Side-chain replacements in a minibinder against a DUF6985 protein

The target, a DUF6985 domain-containing protein from Actinomycetota (possibly one domain of it): MTEKNDKRELWGRDFELPVSFVCASNEDILDSQRQARDAFLASWNEVEASKDAIARYCLNRDGDLIGDSITNIFKYVIPTDIFVLRNTDVHEVALMCNYRYDPEHGLAAVFENERLKKIIPQDEL

The starting binder, 71 residues long: LSPRKAEFYRQVRILRRFVKYEIRNGKITEGGIEAKVAAFAKEHATNESDRRTMRRVLKELKELLAEVLAQ

This is the structural model for those sequences.
Amino acid sequence: MTEKNDKRELWGRDFELPVSFVCASNEDILDSQRQARDAFLASWNEVEASKDAIARYCLNRDGDLIGDSITNIFKYVIPTDIFVLRNTDVHEVALMCNYRYDPEHGLAAVFENERLKKIIPQDEL
Amino acid sequence: LSPRKAEFYRQVRILRRFVKYEIRNGKITEGGIEAKVAAFAKEHATNESDRRTMRRVLKELKELLAEVLAQ
């Protein structure tokens, strides 16, 4: 199920990032998923702070195409969606992004309990 | 990459995420996968490149189902 989200600023630019809750067609959204969404949005400073880690991921993967540093992250990475995974043990939420050098798979910044845990191509999530 | 193609890939990633979840949790059959991918392609695929992508996605999802069923 996908819900619209209010405009909010990320890395100096406004986004309306829809929230998708992972469930099967015959399943309901879990209360733990609603709690994870609320906690993720309430901790937006952690999402803001992930910029440098995402930039490092891009440089580690594609530094030969990018160069030594990234000045404008939006040249390479555009946030598009928030995904709330179906983890009942921890709040597992991903910031899904388009990525210039992997248009088919993009990247996901995966947060556990409102702390960035890993950055991976979205097909690995 | 055009805005249209970027949006197509974004929608494909959403489809893949939800169907993979259903496969790993025993919530979808092979016929169900075929139906969801076909419906998605009808709605979102506008050229042969898009349709080729959808055929790759279908193959990938069927292979995942076969792996899950073999466990």
């Amino acid at each position: 199920m996908t819900e619209k989200n209010d405009k909010r600023e990320l890395w100096g630019r406004d986004f309306e990032l829809p929230v998708s809750f992972v469930c099967a067609s015959n399943e309901d959204i879990l209360d733990s998923q609603r709690q994870a969404r609320d906690a993720f949005l309430a901790s937006w400073n952690e999402v803001e702070a992930s910029k440098d880690a995402i930039a490092r991921y891009c440089l580690n993967r594609d530094g030969d195409l990018i160069g030594d540093s990234i000045t404008n992250i939006f040249k390479y990475v555009i946030p598009t969606d928030i995904f709330v995974l179906r983890n009942t043990d921890v709040h597992e939420v991903a910031l899904m992004c388009n990525y210039r050098y992997d248009p088919e798979h993009g990247l996901a910044a995966v947060f556990e309990n409102e702390r960035l845990k890993k950055i991976i191509p979205q097909d690995e999530l | 990459l055009s805005p249209r193609k970027a949006e197509f890939y974004r929608q494909v990633r959403i489809l893949r995420r939800f169907v993979k979840y259903e496969i790993r949790n025993g919530k979808i059959t092979e016929g169900g996968i075929e139906a969801k991918v076909a419906a998605f392609a009808k709605e979102h695929a506008t050229n042969e490149s898009d349709r080729r992508t959808m055929r790759r996605v279908l193959k990938e999802l069927k292979e995942l189902l076969a792996e899950v069923l073999a466990q």

Every structure and binding outcome described here was predicted by computation, and none was measured.

The binder lay against the target mainly through the first of its three helices. The site had a hydrophobic middle around target V22, F83 and L125. On one side were target A24, S25, E27 and R86, and on the other N98, the P103 to G106 loop, Q122 and D123. Each round altered the parent sequence, meaning the best design up to that point.

Round 1 made the replacement R17V. Binder R17 had rested against target F83 and L125 and hydrogen-bonded to the L125 backbone. Predicted affinity rose sharply, and V17 entered the parent sequence. Valine lost the hydrogen bond but touched both residues, suggesting that this hydrophobic patch suited a compact nonpolar group better than a long, charged one.

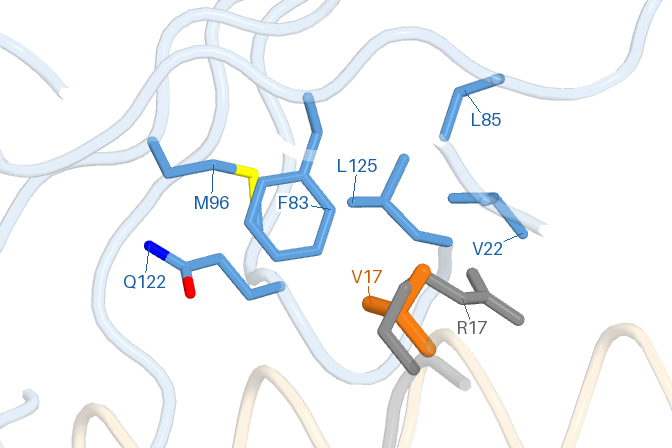
R17V, with the old side chain gray, the new one orange, and target residues including F83 and L125 blue. These views use one predicted model apiece and draw its polar contacts as dashes; a bond that most other predictions lack is treated as absent in the text.

Round 2 combined I14M/V17K/F18Y. All three binder residues had touched target F83, with V17 also reaching L125 and F18 covering S20, F21 and V22. The modelled interaction got much weaker, so the parent stayed. K17 gained a hydrogen bond to the target Q122 backbone, while Y18 lost S20 and F21. Returning a charge to position 17 was a plausible cost, though its share could not be separated.

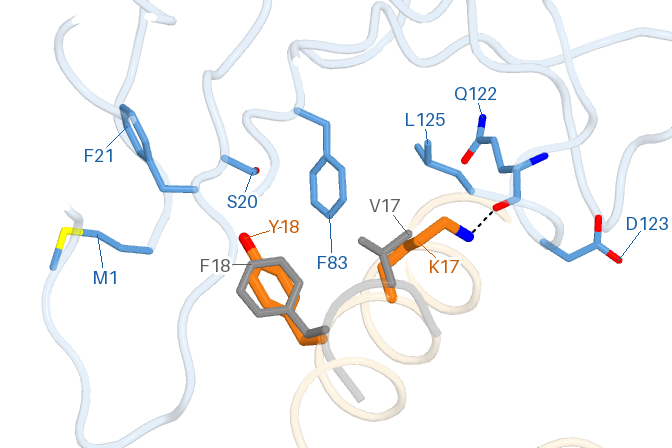
F18Y and V17K near target S20, F21, F83, Q122 and L125.

In round 3, I14L/K36L replaced an isoleucine lying on target F83 and a second-helix lysine hydrogen-bonded to target S25. The calculation strongly disfavored the pair, and it was dropped. L14 touched target D81 and F83, L36 had no lasting partner, and binder F18 lost F21, V22 and F83. Either the missing bond or the disturbed aromatic packing may have been responsible.

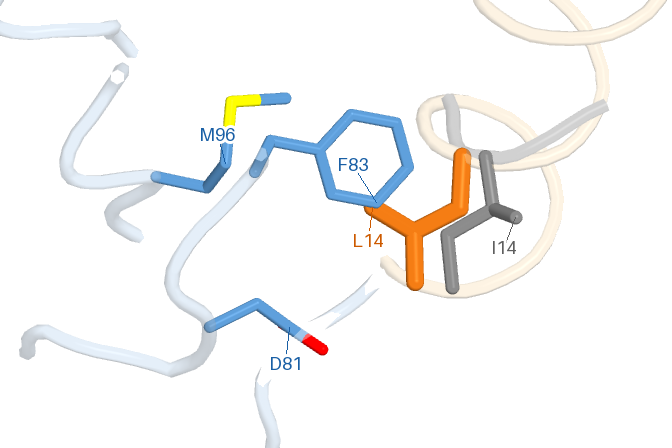
I14L beside target D81, F83 and M96.

Round 4 tried V17M/Y21H/E60Q. Binder V17 had touched target F83 and L125, and E60 had no steady contact. Y21 had covered target V22 to A24 and hydrogen-bonded to E27 and R86. Predicted binding was far weaker, leaving the parent unchanged. Methionine reached further, to target V22 and L85, but histidine kept only R86, and binder R13 slipped off E104 and H105. The extra hydrophobic contact apparently could not offset these losses.

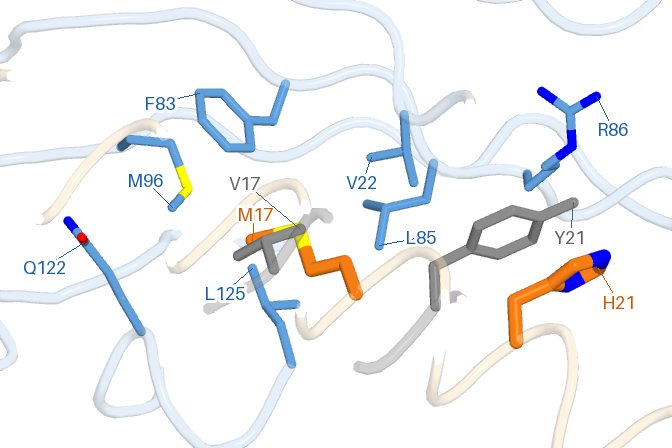
V17M and Y21H among target V22, F83, L85, R86 and L125.

Round 5 tested K27L, at a binder loop lysine that touched target A24 and formed a salt bridge with target E27. Predicted affinity was about the same, and K27 stayed. Leucine kept only the A24 contact, so the bridge seemed to add little, as is common where water competes for charged groups.

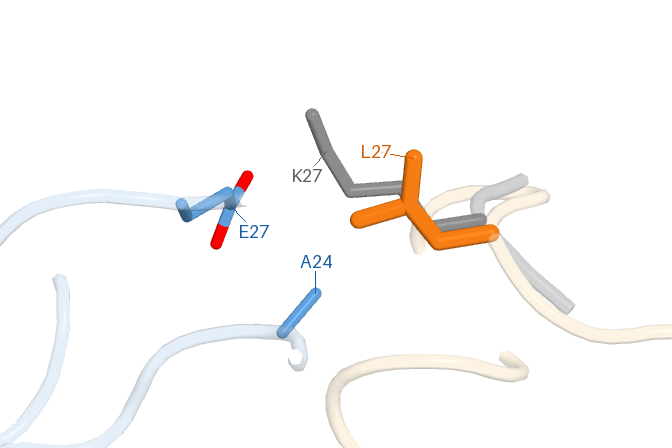
K27L next to target A24 and E27.

Round 6 introduced A6I/R16K/S49D. Binder A6 had grazed target N98, and S49 had no steady contact. R16 had formed a salt bridge with target E104, hydrogen-bonded to H105 and touched D123. The set was expected to enhance affinity, and all three were carried forward. K16 now paired with target D123, while I6 still only grazed N98 and D49 engaged nothing. The new charge pairing was the most visible explanation, but no variant isolated it.

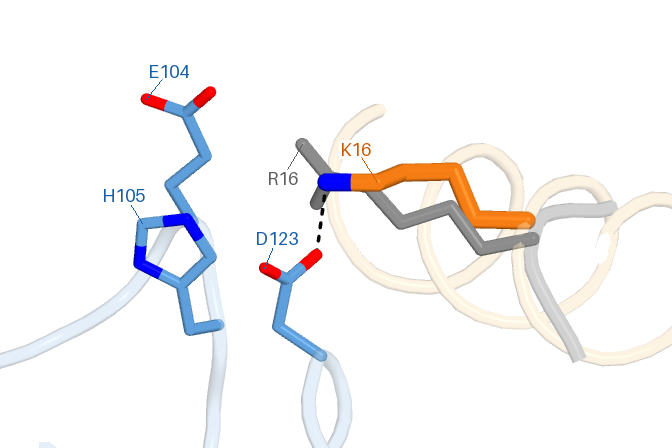
R16K with target E104, H105 and D123.

Round 7 made Y9L/K27L/A35R. Binder Y9 had leaned on target P103 and E104, K27 had met A24 and E27, and A35 had no steady partner. The modelled interaction was essentially unchanged, and the parent was retained. L9 kept both contacts, L27 kept A24, and R35 found no partner. Position 9 therefore appeared not to need an aromatic ring.

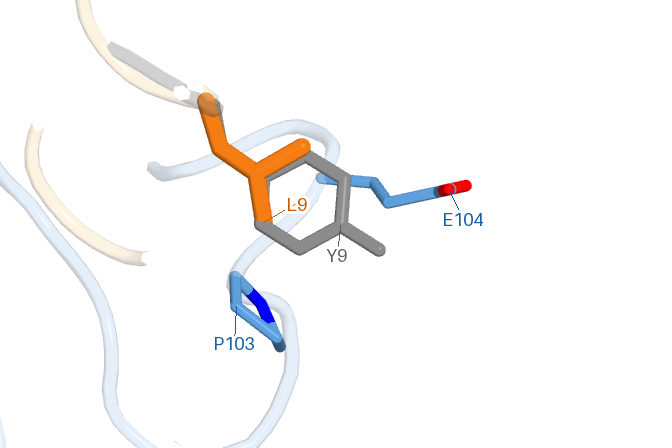
Y9L against target P103 and E104.

In round 8, F18Y/Y21H altered two binder aromatics. F18 had sat on target F21, V22 and F83, and Y21 had spanned V22 to A24, E27 and R86. Predicted affinity fell, and neither was kept. The binder shifted, with Y18 taking over the former partners of Y21 and H21 just brushing R86. Binder L1 and Y9 left the target P103 loop, so a rearrangement at one end of the helix seemed to cost contacts at the other.

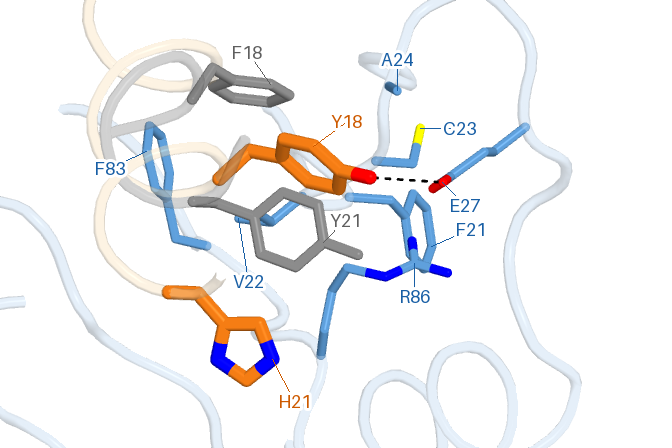
F18Y and Y21H with target F21, V22, E27, F83 and R86.

Round 9 tested R13L. Binder R13 had hydrogen-bonded to target N98, Q122 and the P103 backbone while lying along E104 to G106. This replacement was expected to reduce affinity greatly and was discarded. Leucine touched only target F83 and Q122, and the binder moved, again losing its L1 and Y9 contacts. The arginine's hydrogen bonds, which leucine cannot make, probably held the helix in place.

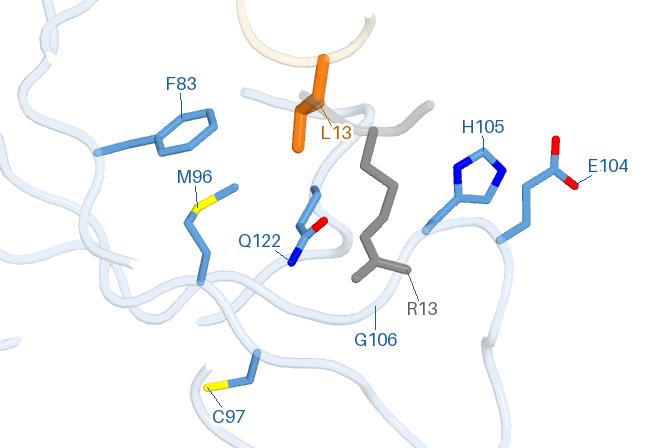
R13L among target F83, E104, H105, G106 and Q122.

Round 10 made L69E in the binder's third helix, where leucine had no steady target contact. Predicted binding hardly moved, and L69 stayed. Glutamate made no contact either, presumably because it lay too far from the site.

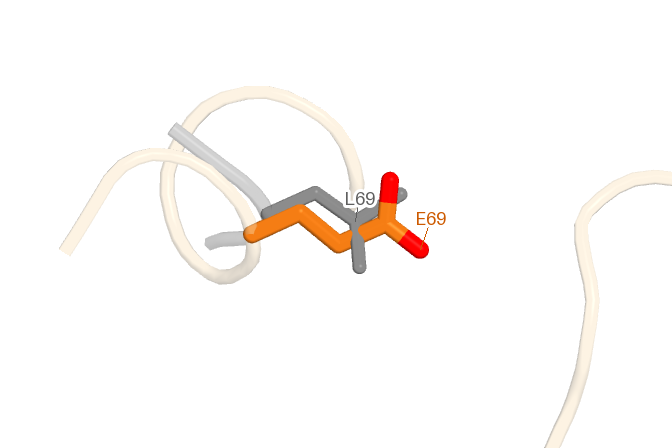
L69E, with no target residue near enough to draw.

In round 11, K20N replaced a lysine that met target D123 through both a salt bridge and a backbone hydrogen bond. The calculation showed no real preference, so the parent stood. Asparagine only skimmed target D123 and L125, which implied that those bonds were dispensable.

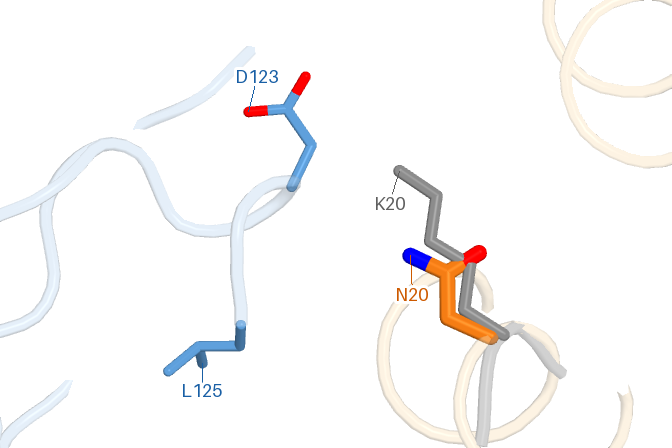
K20N near target D123 and L125.

Round 12 paired I14K/K20R. Binder I14 had rested on target F83, and K20 had bonded to D123. Predicted binding was stronger, and both joined the parent sequence. K14 kept the F83 contact and added a hydrogen bond to target T2, while R20 kept only the backbone bond to D123. Lysine may have suited this spot because its carbon chain can lie on a ring while its tip reaches a polar partner, though neither replacement was tested alone.

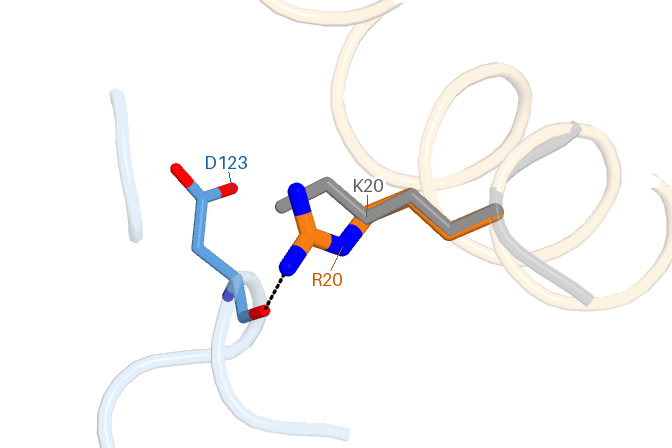
K20R beside target D123.

Round 13 tried R13A/V17L/Y21F. Binder R13 had bonded to target N98, P103 and Q122, V17 had touched F83, and Y21 had bonded to E27. Predicted affinity fell steeply, and the set was dropped. Alanine scarcely reached target Q122, leucine added V22, L85 and L125, and phenylalanine lost E27. Given round 9, removing the arginine was the likeliest cause, although the other two could have contributed.

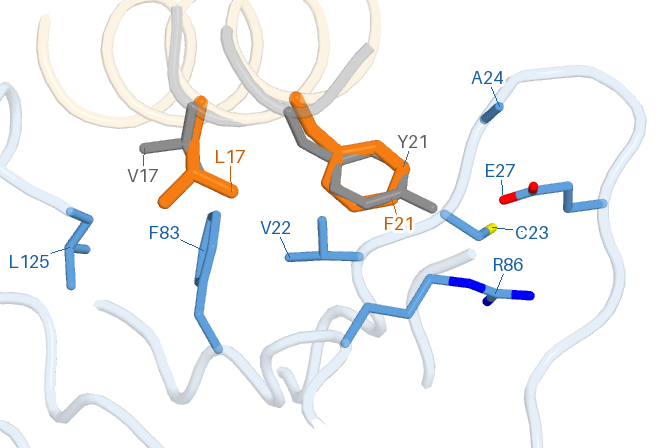
Y21F and V17L with target V22, E27, F83, R86 and L125.

Round 14 combined I6T/R20K/K27L, at binder residues that respectively grazed target N98, bonded to the D123 backbone, and met A24 and E27. Predicted affinity held roughly level, and the parent remained. T6 and K20 preserved their predecessors' contacts, L27 lost target E27, and binder E22 lost its bond to the target S25 backbone. These peripheral polar contacts seemed to matter little.

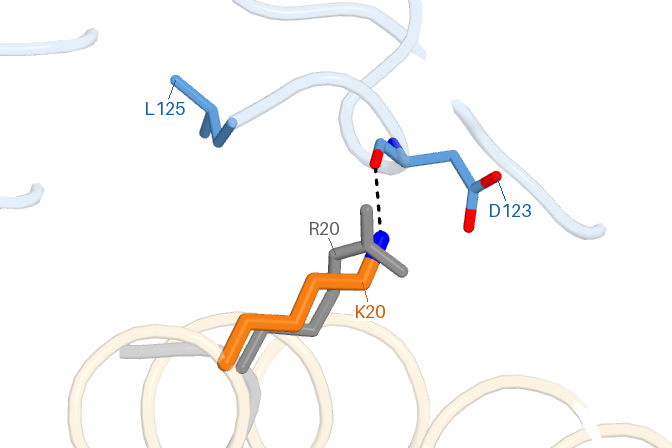
R20K near target D123 and L125.

Round 15 made F18R/R20S/Y21H. Binder F18 had covered target S20 to V22 and F83, R20 had bonded to D123, and Y21 had spanned V22 to A24, E27 and R86. The modelled interaction got weaker, and none was retained. Histidine kept most of the tyrosine's contacts this time, but R18 merely brushed target C23 and binder S20 had no partner. Binder K14, K16 and K27 also lost polar bonds. Since position 20 had tolerated shortening, the loss of F18 packing was a likely contributor.

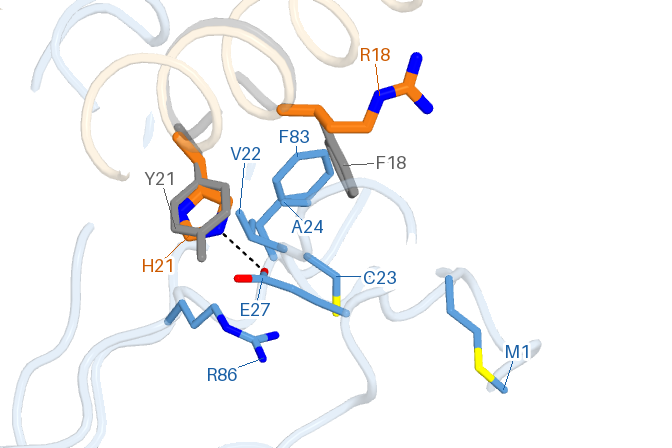
Y21H and F18R among target V22, C23, E27, F83 and R86.

Round 16 tested R13W, at the arginine that bonded to target N98, Q122 and the P103 backbone. It was heavily disfavored by the calculation, and R13 stayed. Tryptophan touched target C97, N98, H105, G106 and Q122 and bonded to the E104 backbone. Bulk apparently could not substitute for arginine's charge and spread of hydrogen-bond donors.

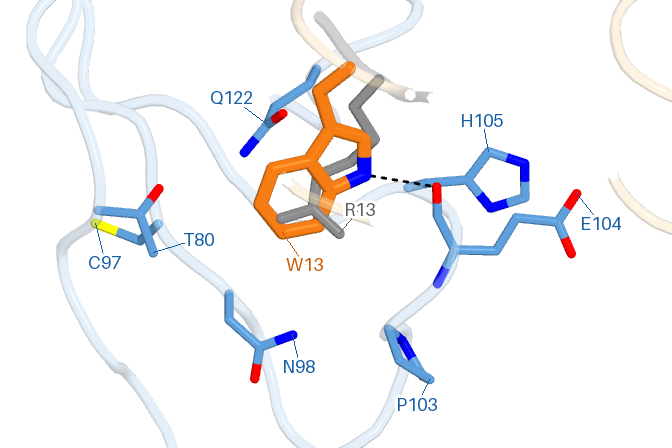
R13W with target C97, N98, E104, H105 and Q122.

In round 17, R24S replaced an arginine hydrogen-bonded to the target L125 backbone. Predicted binding was much the same, so the parent was kept. Serine made no lasting contact, and binder K16 lost its salt bridge to target D123. Neither link seemed essential, which was also a reason for caution in crediting that bridge for round 6.

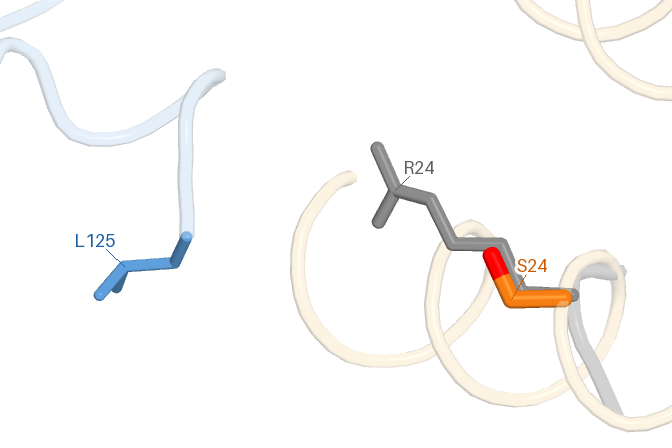
R24S beside target L125.

The best design overall came from round 12 and carried A6I/I14K/R16K/V17 in the first helix together with K20R and, in the third helix, S49D, the valine coming from R17V. Its interface was confidently modelled, and its predicted binding was far stronger than that of the start.

Its sequence was: LSPRKIEFYRQVRKLKVFVRYEIRNGKITEGGIEAKVAAFAKEHATNEDDRRTMRRVLKELKELLAEVLAQ

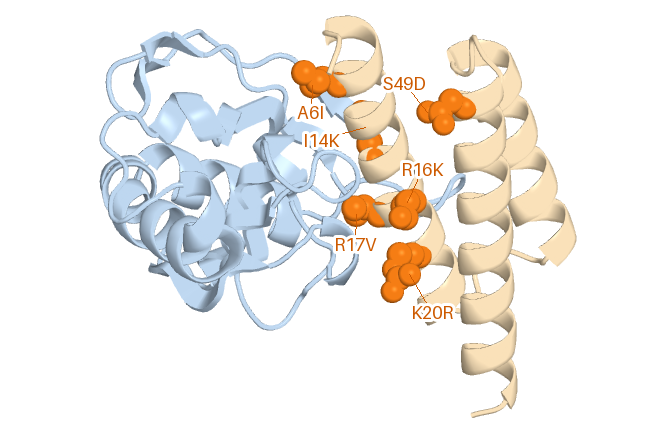
The whole final complex, with the target pale blue, the binder pale orange, and side chains that differ from the start as orange spheres.

For this target, the predictions favored an interface carried by binder positions 13, 17, 18 and 21, along one face of the first helix. They favored arginine at 13, bonded to target N98, Q122 and the P103 backbone, and a compact valine at 17 against target F83. Phenylalanine at 18, over target F21, V22 and F83, and tyrosine at 21, reaching target E27 and R86, also appeared preferable, although that evidence came only from combined replacements. The same caveat applied to lysine at 14 and 16. Binder positions 6, 9, 20, 24, 27 and 69 tolerated change. The predictions argued against a hydrophobic residue at 13 or a long positive side chain at 17 and, less firmly, against exchanging the aromatics at 18 and 21.